Mutating a nanobody against a bacterial lactoylglutathione lyase family enzyme

The target was a bacterial catechol 2,3-dioxygenase-like enzyme of the lactoylglutathione lyase family.

Target sequence: MSRVQAVDHLVVSVSDFAVSRKFYSGLFDFLGFEIMDEMPEAMGWSNGNTRFWIYQADQEGKKHPYRKGDIGFHHYAWSLNSRKDVDELQAWLERSGAEIADPAGEYYDDYYAVFFLDPDGMKLEGMHYGK

Starting nanobody binder, numbered sequentially along the chain: QVQLVESGGGLVQAGGSLRLSCAASGITGPIIFNGWYRQAPGKERELVAGILRVYGRTYYADSVKGRFTISRDNAKNTVYLQMNSLKPEDTAVYYCAAHVFTRYGTKYWGQGTQVTVSS

Predicted complex (target, then binder):
């Protein structure tokens, strides 16, 4: 039996807080999260189960922008309620002008997903197990 | 329970100084941000100064940059706002706030302290 219940929260540093705040506010509104707190250069969202925060990177962190393939963050995925929700996420991503890395579709048996990038090129995923 | 208590407000002549204090008690989670807000009659409450505790970064509204300084004393669980070169436009009720990292996000407010700057 696992001693871990879930990932309680994820916190990411972003290069431009204003740009990422706009992106994540739209994304989390679509996903049905609520703003749990906001302050200069930091913001957090929750759906009652899990939480996601962004923080403005400090001056040292800005010297080392995220690049695909960096050691550390590869991607993060949210489990969505249905295949329809994955398709609607893709439609939202298209309307918002977000970069879609891999379009909505079945990637493995009973694994339906869409992959996209945040403003720093960090990879995100919405997925659903089942039909 | 949780209390934030402001002190140090009062009446001061333009060009003068005041130091506000905000003593916190009963907070059991980590404070991630401390803020001083103000609300003048007929205006909305605005963030005046803040400190993001994880990085120690400070924020100031443009209207107070160079005149106000936020600081904190971890041992006393107290946040300060040093207000110098005060102007009549700084007249307001000043509120301290503490943003606490909790499961749902919790924000605590003090009751406020009046600052009145006469010309």
């Amino acid at each position: 039996m696992s001693r871990v219940q879930a990932v309680d929260h994820l916190v990411v540093s972003v290069s431009d807080f204003a740009v990422s705040r706009k992106f994540y506010s739209g994304l989390f509104d679509f996903l049905g999260f609520e703003i749990m707190d906001e302050m200069p250069e930091a913001m957090g969202w929750s759906n009652g189960n899990t939480r996601f925060w962004i923080y403005q990177a400090d001056q040292e962190g800005k010297k080392h922008p995220y690049r695909k393939g960096d050691i550390g963050f590869h991607h993060y995925a949210w489990s969505l309620n249905s295949r329809k929700d994955v398709d609607e996420l893709q439609a939202w991503l298209e309307r918002s002008g977000a970069e879609i890395a891999d379009p909505a579709g079945e990637y493995y048996d009973d694994y339906y997903a869409v992959f996209f990038l945040d403003p720093d090129g960090m990879k995100l995923e919405g997925m659903h197990y089942g039909k | 329970q949780v209390q934030l208590v402001e002190s140090g407000g009062g009446l001061v002549q333009a060009g003068g100084s005041l130091r506000l204090s905000c003593a916190a008690s009963g907070i059991t989670g980590p404070i991630i941000f401390n803020g001083w807000y103000r609300q003048a009659p007929g205006k909305e409450r605005e963030l005046v100064a803040g400190i993001l505790r994880v990085y120690g970064r400070t924020y100031y509204a443009d209207s107070v940059k160079g005149r106000f300084t936020i600081s904190r004393d971890n041992a006393k669980n107290t946040v300060y706002l040093q207000m110098n070169s005060l102007k009549p436009e700084d007249t307001a009720v000043y509120y301290c706030a503490a943003h606490v990292f909790t499961r749902y996000g919790t924000k605590y407010w003090g009751q406020g302290t009046q600052v009145t700057v006469s010309s």

Every structure and outcome here came from a model's prediction, not from an experiment.

The first mutant carried G56D in CDR2, with R103W and K107R in CDR3. G56 had no steady contact, R103 grazed target M36, S46, G48 and R51, and K107 formed a salt bridge with target D37. With these mutations, the binder was predicted to grip the target better, and it became the current lead. W103 packed along the target's loop and strand from G48 to R51, and its backbone hydrogen-bonded to target S46. R107 kept the salt bridge and added a hydrogen bond to the backbone of target E38, while D56 made no steady contact. Binder F101 and Y104 also picked up target M36 and E34, respectively. The broad indole and the extra hydrogen-bond donors of arginine were both plausible contributors.

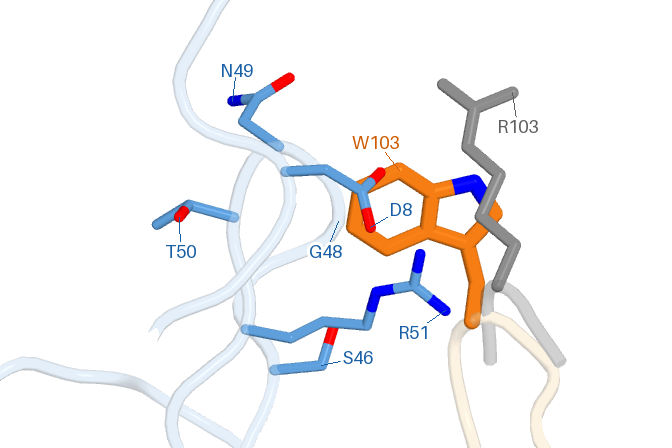
R103W is shown beside target D8, S46 and G48 to R51, with the old side chain gray, the new one orange and target residues blue. The close-ups each come from a single predicted structure, whose polar contacts are dashed; some don't hold up in repeat predictions, and the text doesn't count them.

The next mutant combined G29D in CDR1 with T102S in CDR3. G29 had no steady contact, and T102 only brushed target M36 and R51. The modeled complex suggested tighter binding, so both mutations were kept. The new residues behaved much like the old ones. Elsewhere, binder Y55 gained packing on target D58, while the recent contacts of F101 and Y104 and the hydrogen bond of W103 disappeared. These shifts did not explain the gain.

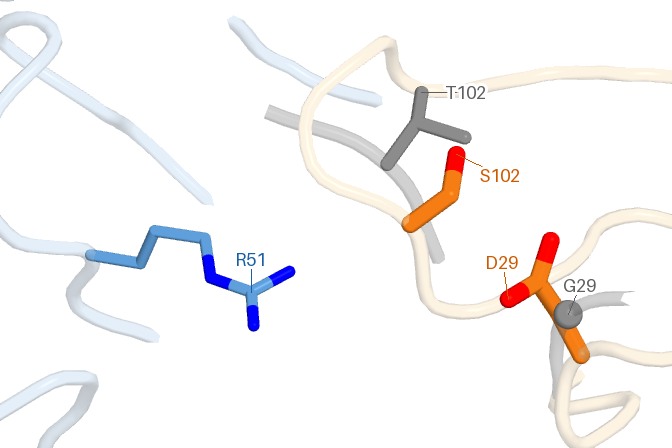
T102S and G29D are shown with target R51.

Y59W in CDR2 was paired with Y104A in CDR3. Y59 rested on target P40, and Y104 had no steady partner. Relative to the current lead, the pair made a better predicted binder and was carried forward. W59 still lay on P40, and A104 grazed target M36. Proline stacks well against aromatic rings, so the larger face may have helped, though trimming an idle tyrosine could also have mattered.

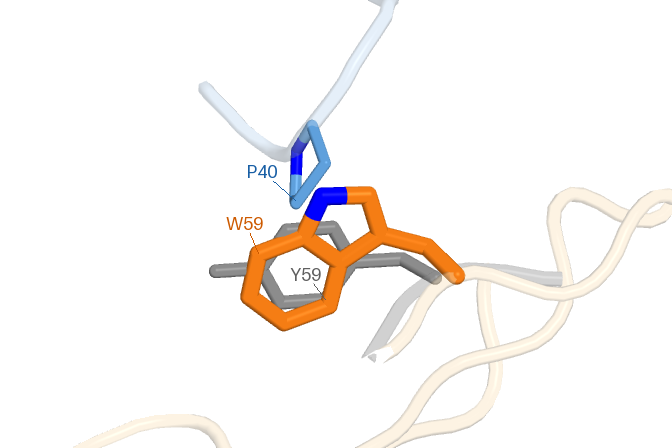
Y59W is shown with target P40.

F33L in CDR1 came with L52M in CDR2. F33 packed against target M39 and P40, and L52 against target A42 and Y55. These mutations were predicted to leave a far poorer binder than the current lead, and were dropped. No reliable binding pose emerged. Both residues stayed hydrophobic, which suggested that this patch depended on shape as well as greasiness.

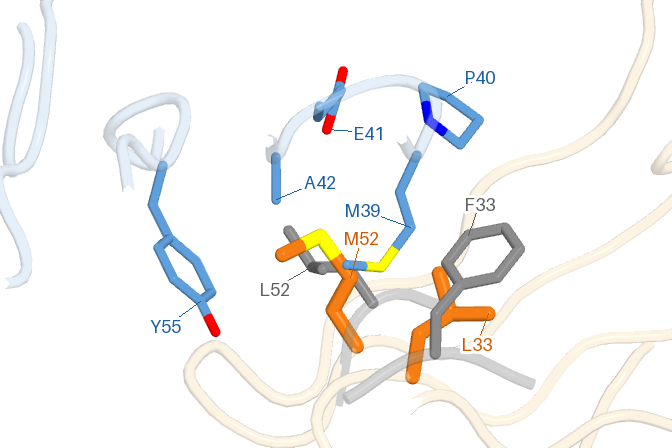
L52M and F33L are shown with target M39 to A42 and Y55.

Another mutant joined F33K to R57K in CDR2 and G105D in CDR3. F33 covered target M39 and P40, and G105 skimmed target M36 and D37. R57 formed a salt bridge with target E41 and hydrogen-bonded to the backbone of target Q56 and A57. The mutant lost heavily on predicted affinity and was set aside. It could not be placed with confidence. A lysine on a nonpolar patch, fewer donors at position 57 and an acid near D37 were all possible causes.

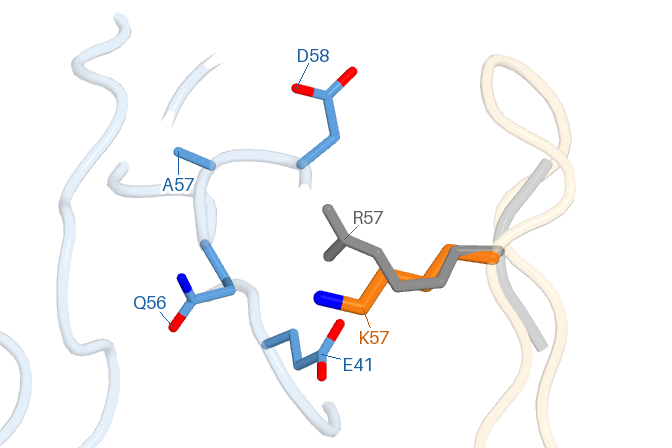
R57K is shown with target E41, Q56, A57 and D58.

L52Y was tried with R107Q. L52 sat against target A42 and Y55, while R107 packed and formed a salt bridge with target D37 and bonded to the backbone of target E38. With this pair, the binder was expected to grip much more weakly, so the current lead stood. Y52 lay on target M39 and E41 instead, hydrogen-bonding to the E41 backbone, and Q107 kept only a hydrogen bond to D37. Binder V54 and Y55 lost their packing on target Y55 and D58, respectively. The new bond apparently could not offset the displaced packing and missing charge.

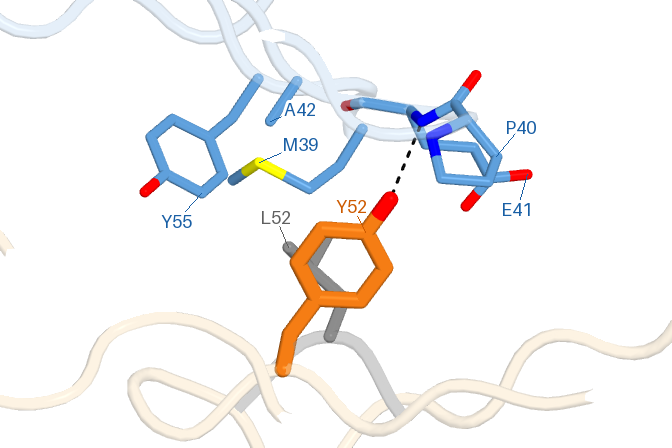
L52Y is shown with target M39 to A42 and Y55.

F101L and R107K both altered CDR3. F101 packed on target H9, R51 and W53, and R107 held target D37 and E38. Modeling suggested much looser binding, and neither mutation was kept. L101 retained R51 and W53 but lost H9, K107 kept only the salt bridge, and binder Y55 left target D58. Leucine probably covered these flat side chains less well than a ring did, though the return to lysine may have shared the blame.

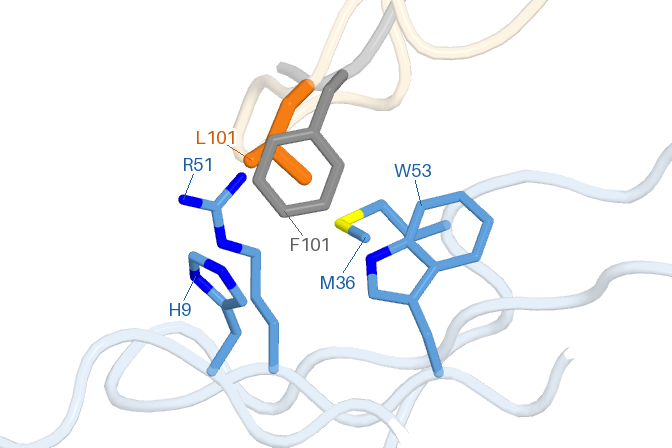
F101L is shown with target H9, M36, R51 and W53.

I32L in CDR1 was combined with S102W. I32 packed on target M39 and W53, whereas S102 hardly touched target M36 and R51. Relative to the current lead, this made a far poorer predicted binder, which was discarded. L32 kept the same partners, and W102 packed on target H9, V11 and W53, with a backbone hydrogen bond to W53. However, F101 lost target H9 and R51, and L52 lost target Y55. The tryptophan seemed to compete with its neighbor, so its new contacts came at a price.

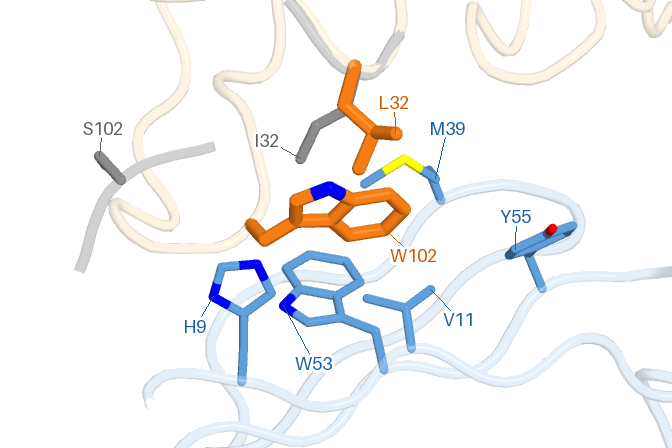
S102W and I32L are shown with target H9, V11, M39, W53 and Y55.

W59Y and W103R restored starting residues. W59 lay on target P40, and W103 on target S46 and G48 to R51. The reversions were predicted to leave a poorer binder, so both tryptophans stayed. Y59 still packed on P40, but R103 only grazed target M36 and R51, although the S102 backbone gained a hydrogen bond to R51. Lost loop packing was the most visible explanation, but position 59 could have contributed.

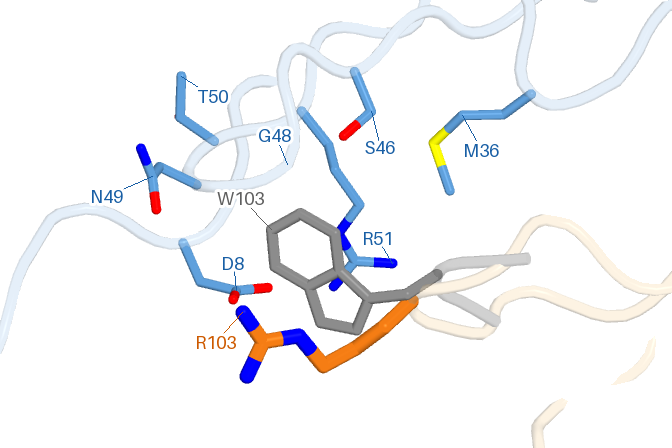
W103R is shown with target D8, M36, S46 and G48 to R51.

I32Y and G105V accompanied Y55K in CDR2. I32 touched target M39 and W53, and G105 lay lightly by target M36 and D37. Binder Y55 hydrogen-bonded to target S13 and packed on target Y55 and D58. The mutant lost by a wide margin on computed affinity and was rejected. With no dependable pose, crowding at 32 or 105 and the missing ring at 55 remained guesses.

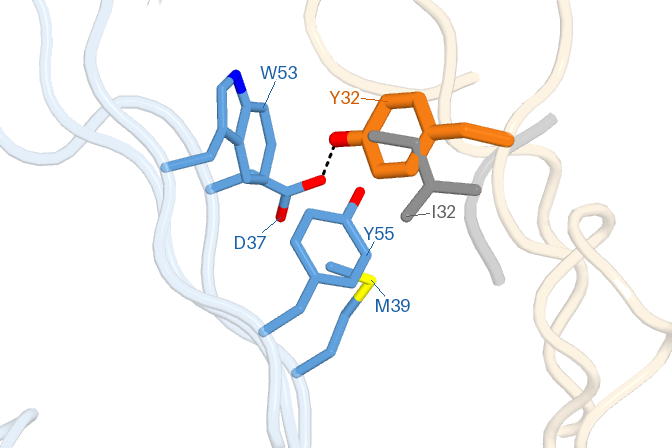
I32Y is shown with target D37, M39, W53 and Y55.

Y55R and F101Q each replaced an aromatic residue. Binder Y55 met target S13, Y55 and D58, and F101 met target H9, R51 and W53. With these mutations, the predicted grip was far weaker, and the current lead was unchanged. R55 formed a salt bridge with D58 but lost the tyrosine's other partners, and Q101 only brushed the phenylalanine's site. R57 also lost target A57, and W103 lost target S46. A new charge pair seemed a poor trade for the aromatic packing.

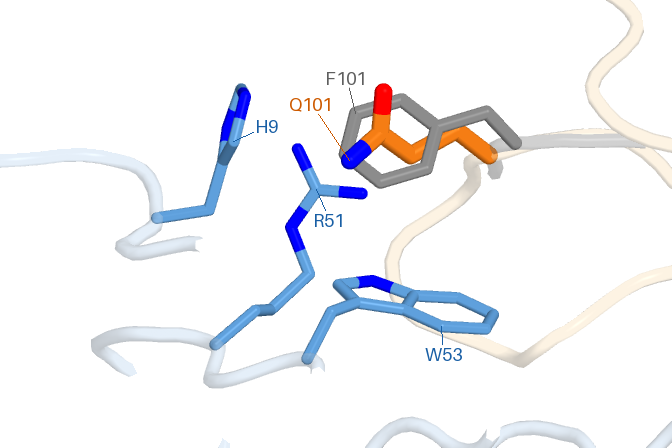
F101Q is shown with target H9, R51 and W53.

V54I in CDR2 came with S102Q and R107G. V54 packed on target Y55, S102 skimmed target M36 and R51, and R107 held target D37 and E38. The model pointed to much looser binding, and the mutant was dropped. Its pose was uncertain. Glycine could supply none of arginine's side-chain bonds, a likely cost, though the larger residues at 54 and 102 might also have interfered.

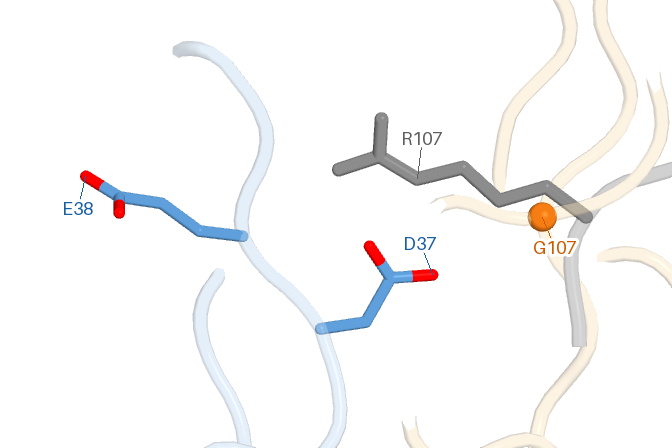
R107G is shown with target D37 and E38.

L52W was paired with R107N. L52 contacted target A42 and Y55, and R107 contacted target D37 and E38. Relative to the current lead, they made a much poorer predicted binder and were not retained. No trustworthy pose was found. As with L52Y and R107Q, a bulky ring arrived while a positive charge left, so the two effects could not be separated.

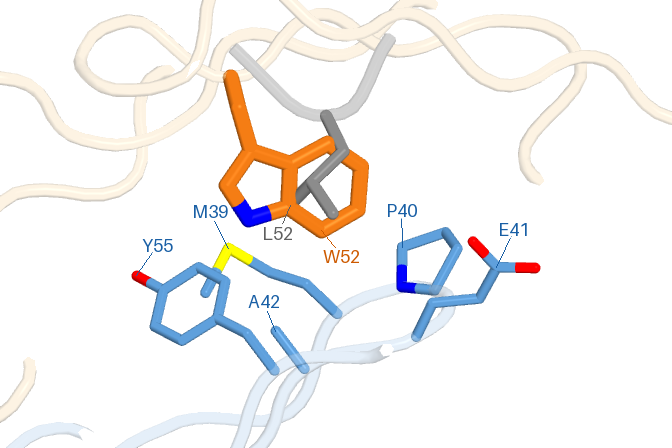
L52W is shown with target M39 to A42 and Y55.

F33S was combined with V54L. F33 lay over target M39 and P40, and V54 against target Y55. The pair was predicted to leave a far weaker binder, and was set aside. S33 scarcely reached M39, and L54 packed on target W53 instead. Binder I32, L52 and Y55 all lost packing, while W59, H99 and W103 gained contacts with target E41, M36 and S46, respectively. The interface appeared to have shifted, perhaps because serine left a gap.

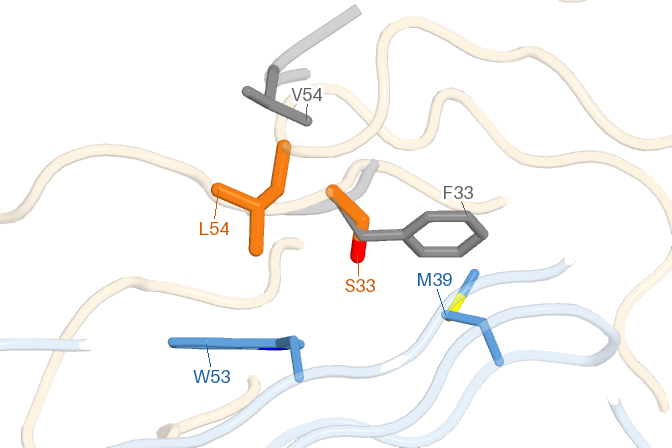
V54L and F33S are shown with target M39 and W53.

F101S, G105S and R107D all fell in CDR3. F101 packed on target H9, R51 and W53, G105 grazed target M36 and D37, and R107 bound target D37 and E38. This mutant lost badly on expected affinity and was discarded. It had no convincing pose. Removing the ring and placing an acid opposite the acidic D37 were each plausible reasons.

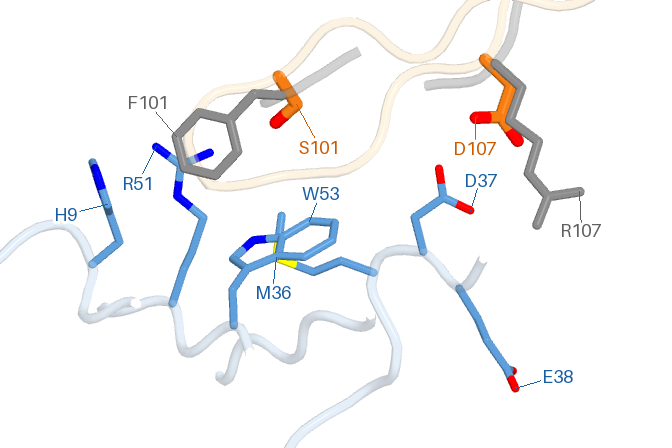
F101S and R107D are shown with target H9, M36, D37, E38, R51 and W53.

F33Y was tried with R57H. F33 touched target M39 and P40, and R57 linked target E41 with the backbone of target Q56 and A57. With both mutations, the binder was predicted to grip less well, so the current lead remained. Y33 kept M39 but lost P40, and H57 made only a hydrogen bond to E41. Histidine, shorter and mostly neutral, probably could not span arginine's partners, and the lost proline contact may have added to the cost.

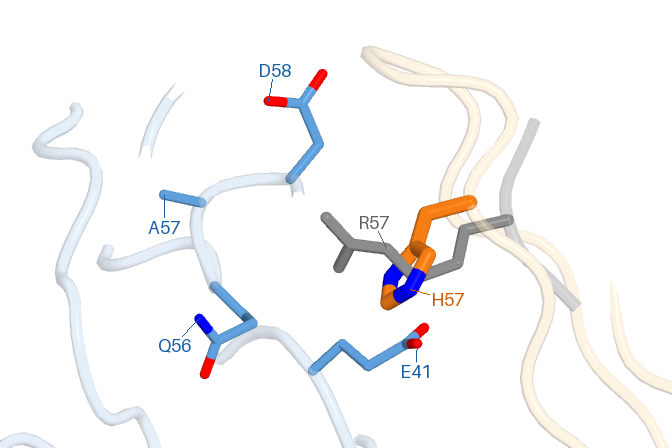
R57H is shown with target E41, Q56, A57 and D58.

F33M was paired with W103Y. F33 covered target M39 and P40, and W103 covered target S46 and G48 to R51. The modeled complex suggested looser binding, and the pair was not adopted. M33 kept only M39. Y103 hydrogen-bonded to target D8 and packed on it and R51, but left the G48 to T50 loop, while R57 lost target A57. Reduced coverage at either position could have explained the decline.

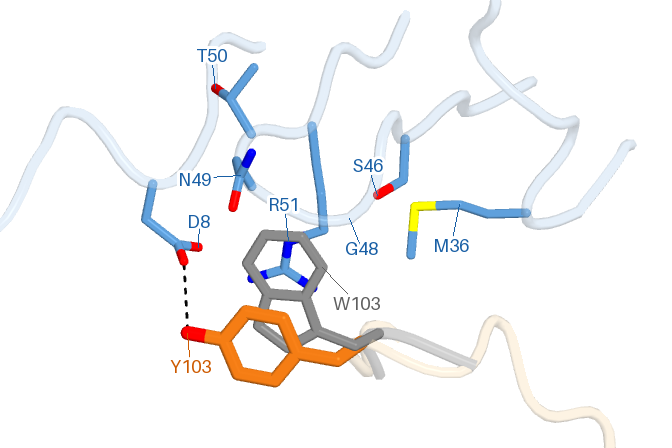
W103Y is shown with target D8, M36, S46 and G48 to R51.

The best design overall was the third mutant, carrying G29D, G56D, Y59W, T102S, R103W, Y104A and K107R. It was predicted to bind far better than the starting nanobody, with moderate confidence in its interface.

Final sequence: QVQLVESGGGLVQAGGSLRLSCAASGITDPIIFNGWYRQAPGKERELVAGILRVYDRTWYADSVKGRFTISRDNAKNTVYLQMNSLKPEDTAVYYCAAHVFSWAGTRYWGQGTQVTVSS

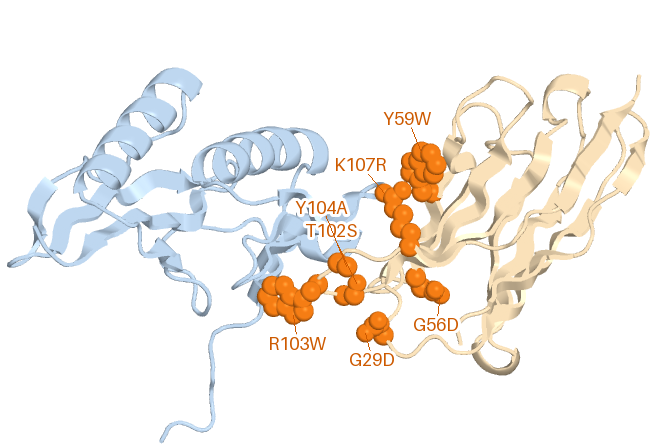
The whole final complex is shown with the target pale blue, the binder pale orange and side chains that differ from the start as orange spheres.

The predictions favored a closely fitted hydrophobic center, although no mutation was tested alone. Binder I32 and F33 covered target M39, with I32 reaching target W53 and F33 joining framework L47 and W59 around target P40. Compact L52 and V54 suited target Y55. Aromatic residues were favored at binder 55, against target S13, Y55 and D58, at 101, against target H9, R51 and W53, and at 103, where tryptophan covered the target's G48 to T50 loop.

Target E41 and D37 were best met by arginines at binder 57 and 107, which combined salt bridges with backbone hydrogen bonds, while binder H99 also bonded to D37. The predictions argued against replacing F33 or F101, enlarging positions 52, 54, 102 or 105, and removing either arginine, even when the substitute offered a new contact of its own.